Fitting a helical minibinder to arylamine N-acetyltransferase

A protein surface that mixes exposed aromatic rings, glycine-containing loops and charges of both signs poses an awkward chemical problem. A binder has to cover the greasy parts, fit against bare backbone and offer suitable partners to the charges, all within a small area. The target here, an arylamine N-acetyltransferase from Bacillaceae, presented such a surface to a 94-residue minibinder.

Target sequence: MNTWISDYLQTLKLKQETPSRKYLKKIIRAHVRTFPFENVSKLLMHQQYKGSAPIPSIEKFLEDHWKYHTGGTCFALNSCLFDLLKSLGFKGHLIRPGEEHMAIILHDPETNGRLLYVDVGTTAPLFDPIPFHGRKHSIPPFAGEKLLFLPGEEFGEYTYIRVRGDQITDKKWTFSVFDQMKLEDFEPWVTLTFKKEALFMNVLRCQLWQPEKRRGLSLVNRKFTIRNGNGGVLTKILPNRNTLQQVLMDEFKMPKLPVTEALDILSDKGVDIFSENP

Starting binder: SDIEEFLELLKRAYEAAEKIAEGKEDSDELKMIYKAFMIQLEKVDDDDVKELIEEALDFLEIILFKIELNGGIAESEDIDDLEELIKRVEEKEK

A model of the two together, with the target as the first chain:
């Protein structure tokens, strides 16, 4: 048995099971509650590599989580999950639904010829695999968000739309489920996310789902937000680094996340998250 | 009638799928027929006919997904589902 498969499952607090929709749901939900969407790891990797860094190996992804409570952005989160799913006997491929995004297409283990969308690398509440139909498919609202997959004009084309409240966000992606991508095909897009002007090189971001508490936690710079599953929102502006570290410890349960180092990297670039209006 | 239009389109889908399985055509005609079913589904008010159209769409989706993933090959057992649906509709029309 491959030791990283066992380590990954143990980190998720799951046992190995035969592929099924039920097992896939367990994996997705465990993954989003375990691994944060965060750019602290990205900032540190940029400093370590003095530029663009590769997508981490699964072993590094897991070791960094154990040591530092890291997760990653979409490329790390979805590529590592996809390798786990393949090793567990699921079949599928990667797609690029947005310019700088990666998602997973799986063959439905219970319906030959059907495909499922899986994405643990977004901050949207995608807790279940999403089947593709030629008809409009919406996901029940959670935490004030509604997600839509609209069929496009060509077979296998879909438009993903994320709606918050009554407003469509800027997350609107059109893609084909048949545009099979290999991991190396993402390298140019990974490189773009390390550019000086890239969003995740110029912000502090950490997001974690807590399905057992029916809520999501979001940190964007000094703005801490708790989003209740029913749509209620609590926002707190954090005044300094010590308070931000305390929130990571107390609310996220991630005391090892090297946020001080990430903030130092941002400050060295001229980004002071505490001098900005929220 | 709506059921007669559906049956005519379904027979065209079956013939197109057979030609793909024989290696004589690509999937373009079957994809056009899929779009035609989508248009029918939006026009038809009869719930029984809507249900039949949705069943045909489900079969075509499986066939087309497999063709796109397997290099243009249509499997005979998937095509049999279309033939069985044709038979069911023809029995109802008697």

Every structure and change in binding described here came from computational prediction and scoring, not from measurement.

The starting binder used two helices. From helix 2, Tyr34 lay against target Phe155 and Lys35 paired with target Glu154. On helix 3, Asp58 and Glu61 met target arginines, while Leu64, Phe65 and Leu69 together covered target His107, Leu115, Phe155 and Phe178. Each step made substitutions in the baseline, the best design up to that point, and they were carried forward only if the result was superior.

Step 1 combined E54K, L57I and L69F, and computed binding went down. Binder Phe69 kept the leucine's contacts with target His107 and Leu115 and also reached His93 and Phe178. Binder positions 54 and 57, however, lost their faint contact with target Arg135. A lysine near that arginine may have been electrostatically unfavorable, though its effect was not isolated.

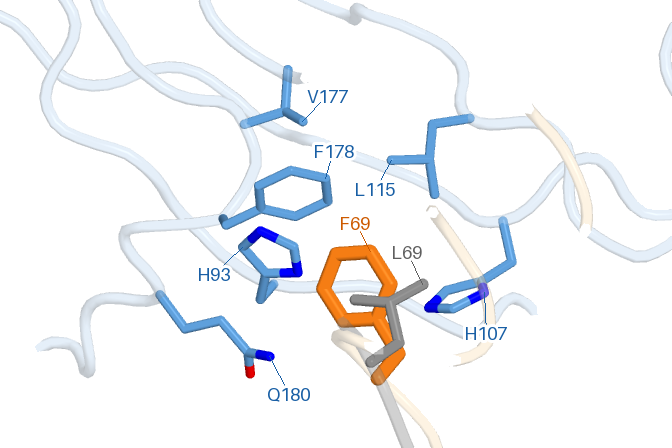
L69F near target His93, His107, Leu115 and Phe178, with the old side chain gray, the new one orange and target residues blue. Dashes in these pictures mark polar contacts in a single prediction; some don't hold up in repeat predictions, and the text doesn't count them.

Step 2 introduced E61W and E68Q, and predicted affinity increased. Binder Glu61 had made a salt bridge with target Arg114 and a hydrogen bond to the backbone of Gly134. Tryptophan gave these up and spread across target Phe132, His133, Gly134, Phe155, Gly156 and Tyr158. A broad, flat indole plausibly suits this spot, where aromatic rings offer nonpolar surface and glycines allow a close approach. Binder Gln68 rested on target Phe178, as the glutamate had.

The binder also shifted, bringing its Met38 onto target Pro151 and Glu153 and breaking the bridge between its Asp58 and target Arg114. Both substitutions entered the baseline.

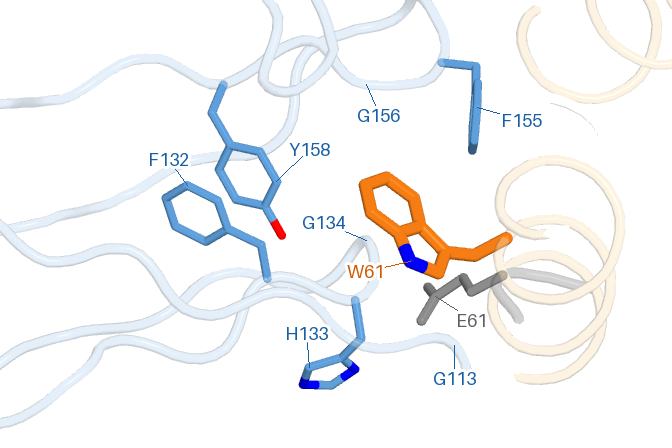
E61W among target Phe132, His133, Gly134, Phe155, Gly156 and Tyr158.

With M38T and W61F in step 3, computed binding fell sharply. Binder Phe61 still met target Phe132, Phe155 and Tyr158, but no longer covered His133, Gly134 or Gly156. The short threonine at binder position 38 lost target Pro151 and Glu153. Both side chains had shrunk, and new contacts elsewhere apparently could not make up for the lost reach.

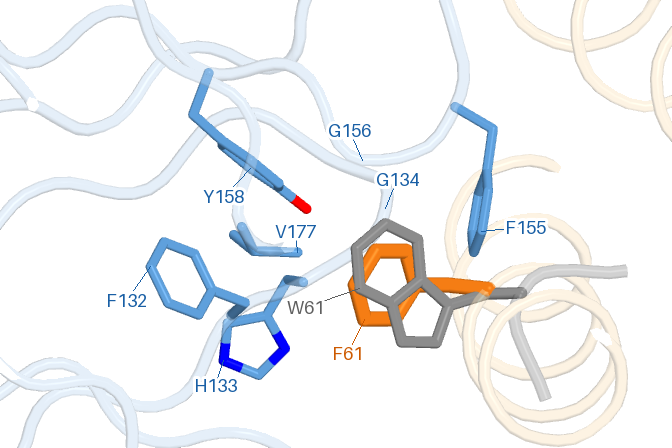
W61F beside target Phe132, Phe155 and Tyr158.

Step 4, E54N with D58Y, was far inferior by the score. Binder Glu54 and Asp58 had each formed a salt bridge with target Arg135. Asn54 stayed against the arginine without a charge to offer, and Tyr58 lay on target His133 instead. Removing both acidic partners at once was the likely cost.

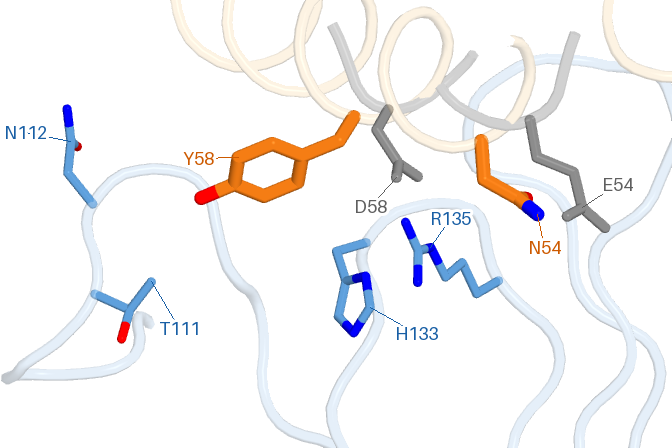
D58Y and E54N near target His133 and Arg135.

Step 5 brought Y34R, E54F, E55K and L64V, and predicted affinity decreased greatly. The binder could not be placed reliably, so its new contacts were unknown. In the baseline, its Tyr34 and Leu64 had both leaned on target Phe155, and its Glu54 and Glu55 had lain near target Arg135. Poorer cover for the ring and a more positive charge near the arginine could both have contributed.

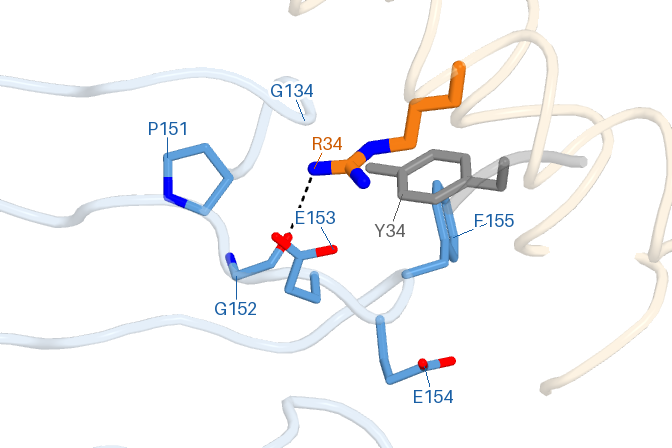
Y34R with target Glu153, Glu154 and Phe155.

Y34F, K35I and I39L followed in step 6, and computed binding went down steeply. Binder Phe34 kept target Phe155 and added Gly134, while Leu39 made no lasting contact. Binder Ile35 only grazed the target's acidic loop, where lysine had lain along Glu153 and paired with Glu154, and binder Met38 slipped off Glu153. A looser hold on this loop may explain part of the drop.

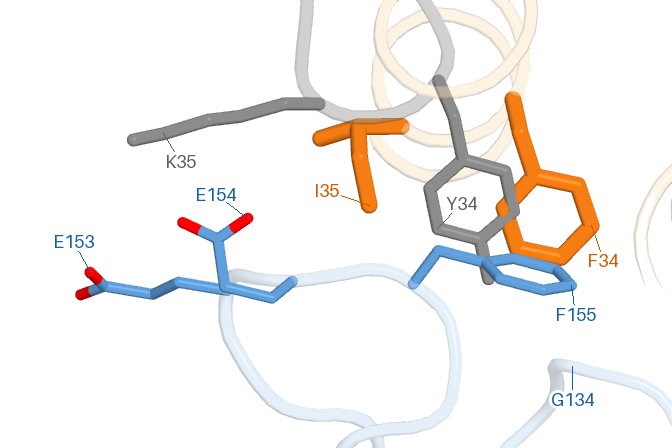
Y34F and K35I beside target Gly134, Glu153, Glu154 and Phe155.

Step 7 made Y34F, E54H, L64D and F65Y, giving a design much inferior by the score. No trustworthy arrangement of the complex emerged. Binder Leu64 had rested on target Phe155, and aspartate is a poor substitute there because burying a carboxylate strips away its water. That was one plausible cause among four changes.

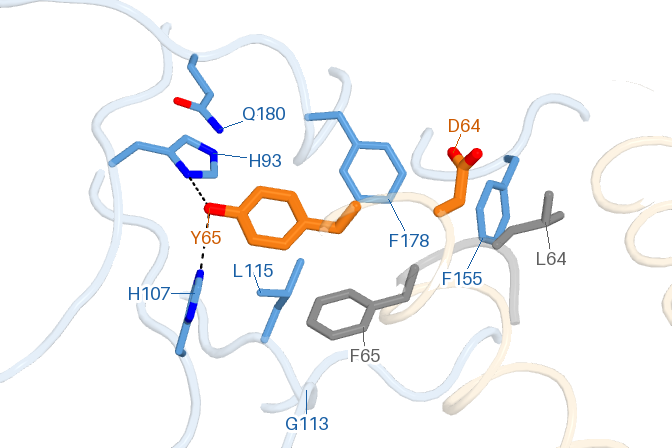
F65Y and L64D with target Leu115, Phe155 and Phe178.

Step 8 paired K35W with L64P, and predicted affinity dropped a long way. Again the binder's position was uncertain. Tryptophan could not reproduce the salt bridge from binder Lys35 to target Glu154, and proline, lacking a backbone amide hydrogen, may have distorted helix 3 where it faced target Phe155.

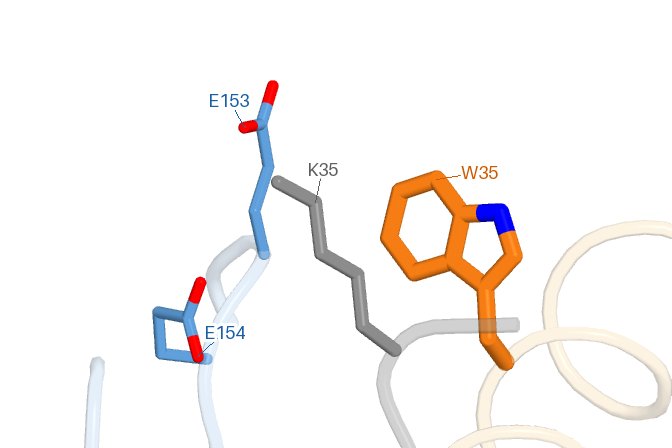
K35W with target Glu153 and Glu154.

After L64F and F65H in step 9, computed binding was far lower. There was no dependable structure to explain why. Phenylalanine at binder position 64 might have crowded target Phe155, or histidine at 65 might have fitted poorly over target Gly113, Leu115 and Phe178.

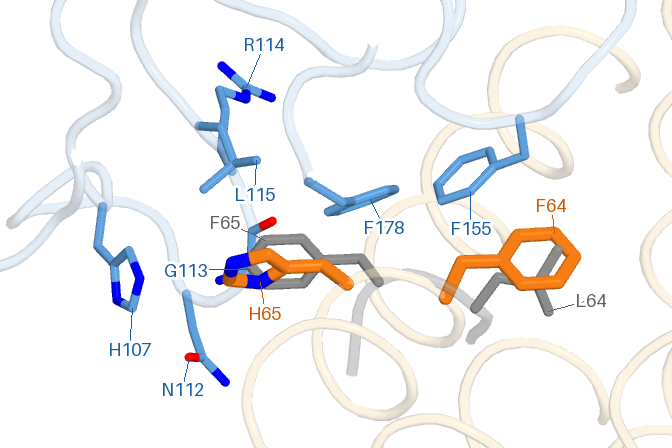
F65H and L64F with target Gly113, Leu115, Phe155 and Phe178.

Step 10 tried K35R and Q68A, and predicted affinity decreased markedly. Binder Arg35 retained the bridge to target Glu154, and Ala68 still touched target Phe178. Elsewhere, binder Trp61 traded target Phe132 for Phe178, and binder Glu54 sat less snugly against target Arg135. These modest rearrangements did not readily explain so large a loss.

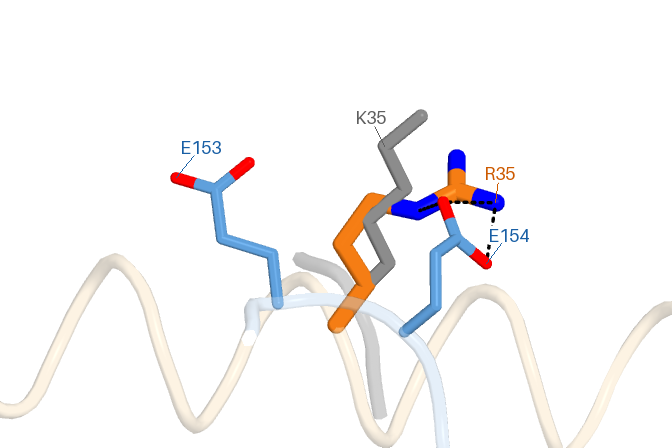
K35R beside target Glu153 and Glu154.

In step 11, D28S, M38Q, F65V and Q68E left computed binding essentially unchanged. Binder Val65 kept the phenylalanine's target partners and added Phe155, Glu68 stayed on target Phe178, and Ser28 was outside the interface. The binder lost Met38's packing and Lys35's salt bridge, but its Lys31 reached target Phe155 and its Lys66 met target Asn112 and Gly113. Gains and losses may have cancelled, and the baseline stood.

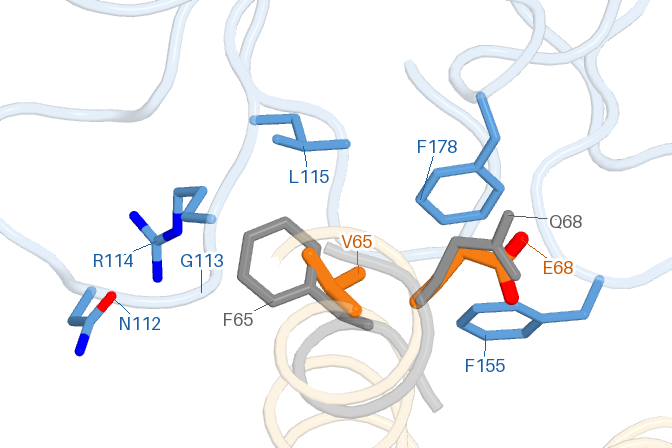
F65V and Q68E near target Gly113, Leu115, Phe155 and Phe178.

Step 12 combined E22R, E54W, I62A and F65T, and the result was superior by the score. Binder Trp54 lay against target Arg135, giving up a salt bridge while binder Asp58 kept its own. An indole can interact favorably with arginine's flat, charged end, which may have compensated. Binder Thr65 held target Gly113, Leu115 and Phe178, again suggesting that this position needed no ring.

Binder Ala62 only brushed target Gly113, and Arg22 made no steady contact. The smaller residues at 62 and 65 may have let binder Lys66 settle onto target Asn112 and Gly113, although binder Glu42 also came close to the like-charged target Glu153. All four substitutions were carried forward, with none separately credited.

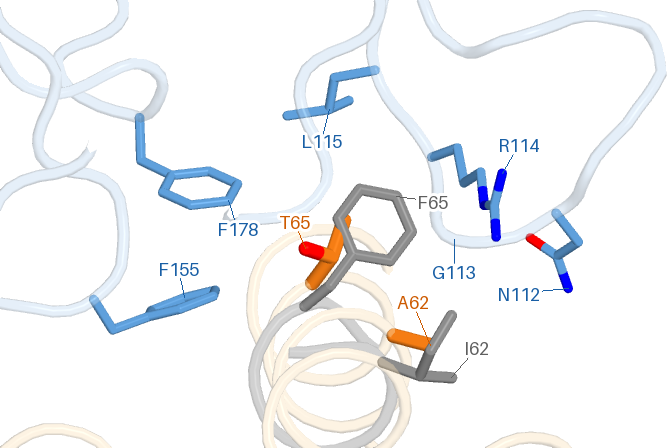
F65T and I62A near target Asn112, Gly113, Leu115 and Phe178.

S1G, M38I, K66I and L69F made up step 13, and predicted affinity decreased. Binder Phe69 added target His93 and Leu115, Ile66 kept the lysine's contacts, and Gly1 stayed clear of the target. Binder Ile38 lost target Pro151 and Glu153, while its neighbors Tyr34 and Lys35 no longer packed against target Glu154. The lost contacts pointed to helix 2 as the likelier source of trouble.

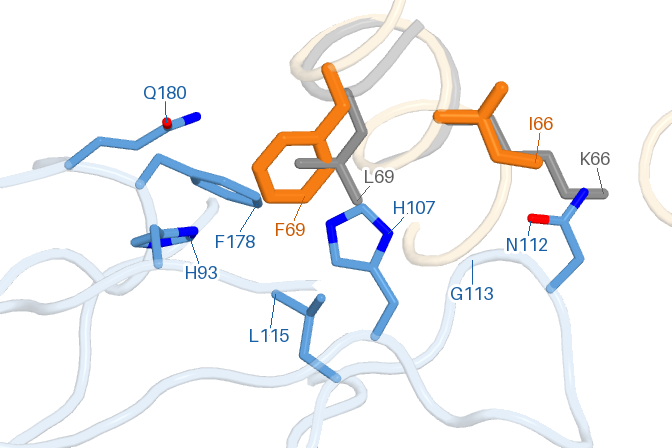
L69F and K66I with target His93, His107, Asn112, Gly113 and Phe178.

Step 14 introduced D46S, L57I and D58E, and computed binding went up. Binder Ile57 rested on target Gly134, where leucine had made no stable contact. Binder Glu58, one methylene longer than aspartate, kept the salt bridge to target Arg135 and now packed against it too. Ser46, in a binder loop, did not engage the target. A closer fit at 57 and 58 was the probable benefit, and all three substitutions joined the baseline.

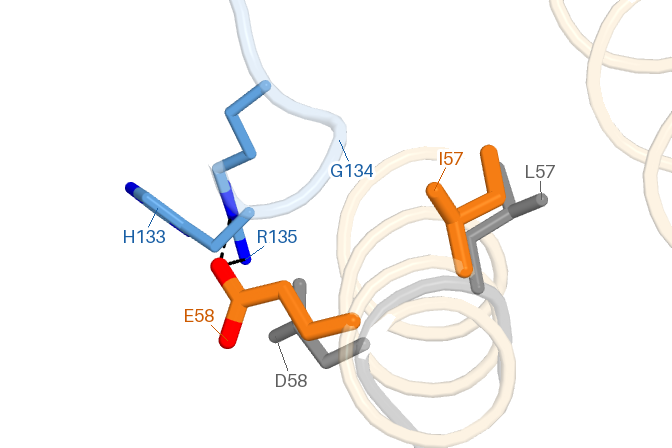
D58E and L57I beside target His133, Gly134 and Arg135.

Step 15, K35R with L69F, was about level by the score and was not kept. Binder Arg35 bridged to target Glu153 as well as Glu154, and Phe69 extended the leucine's footprint to target His93 and Leu115. The extra contacts brought no evident advantage, perhaps because exposed salt bridges compete with water and a larger ring need not fit better.

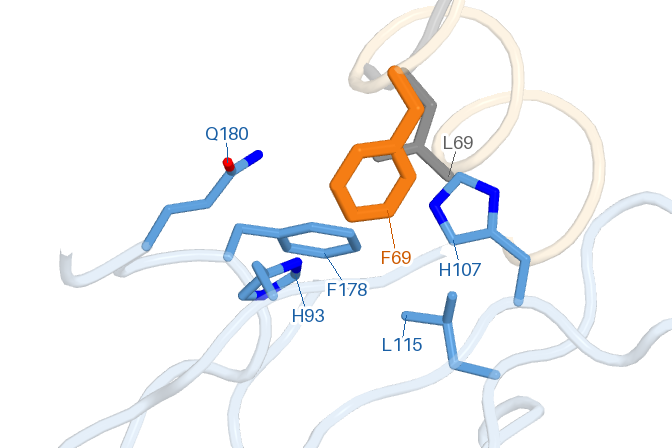
L69F among target His93, His107, Leu115 and Phe178.

Step 16 applied K35R, K66I and L69F, and predicted affinity held roughly steady, leaving the baseline in place. Binder Arg35 again paired with both target glutamates, and Phe69 again spread more widely, while binder Lys31 left target Phe155. Binder Ile66 touched target Asn112 and Gly113 just as lysine had, suggesting that this contact did not depend on charge.

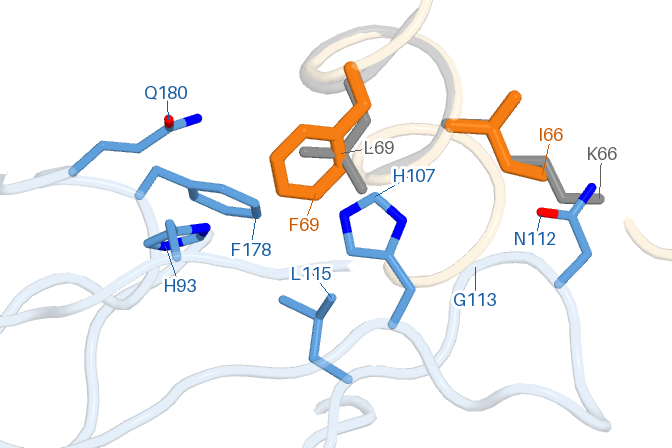
L69F and K66I near target His107, Asn112, Gly113, Leu115 and Phe178.

With I57K, W61Y, L64R and L69K in step 17, computed binding plunged. The complex could not be modelled with confidence. Three nonpolar binder residues that had covered target Gly134, Phe155, His107 and Phe178 became positively charged, and the ring at 61 shrank. Together these changes probably dismantled much of the hydrophobic face.

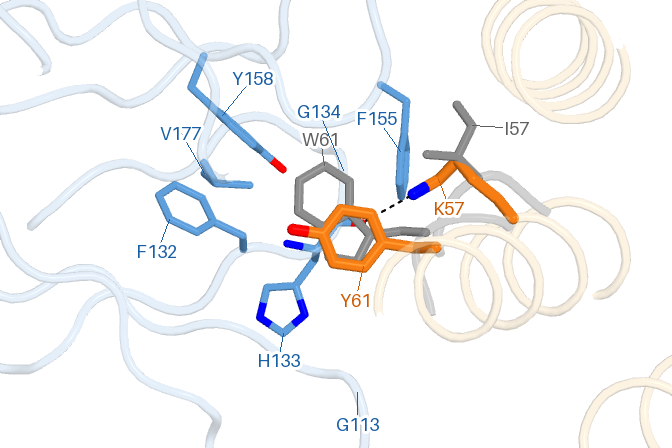
W61Y and I57K with target Phe132, Gly134, Phe155 and Tyr158.

The best design was the one from step 14, far superior to the start by the score and with a confidently predicted interface. It carried E22R, D46S, E54W, L57I, D58E, E61W, I62A, F65T and E68Q.

Final binder: SDIEEFLELLKRAYEAAEKIARGKEDSDELKMIYKAFMIQLEKVDSDDVKELIWEAIEFLWAILTKIQLNGGIAESEDIDDLEELIKRVEEKEK

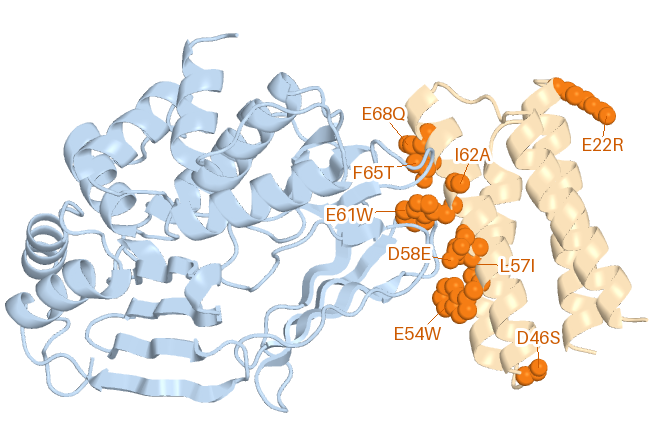
The whole final complex, with the target pale blue, the binder pale orange and side chains that differ from the start as orange spheres.

The predictions favored a binder centered on tryptophan at 61, which in the final design lay among the target's aromatic rings and glycines and hydrogen-bonded to the backbone of Phe132. Around target Gly134 and Arg135, they favored binder Trp54 and Ile57 for packing, with acidic partners for the arginine at 51 and 58. Binder Tyr34 and Leu64 covered target Phe155, while a positive residue at 35 and methionine at 38 suited the target stretch from Pro151 to Glu154. A small branched side chain sufficed at binder position 65, as did leucine at 69, with Gln68 alongside on target Phe178.

The predictions disfavored designs that shrank Trp61, removed the acids at both 54 and 58, or put charges on the nonpolar face. Every design that replaced Leu64 also lost its reliable placement. Because substitutions always came in groups, these preferences were inferred from patterns across the steps.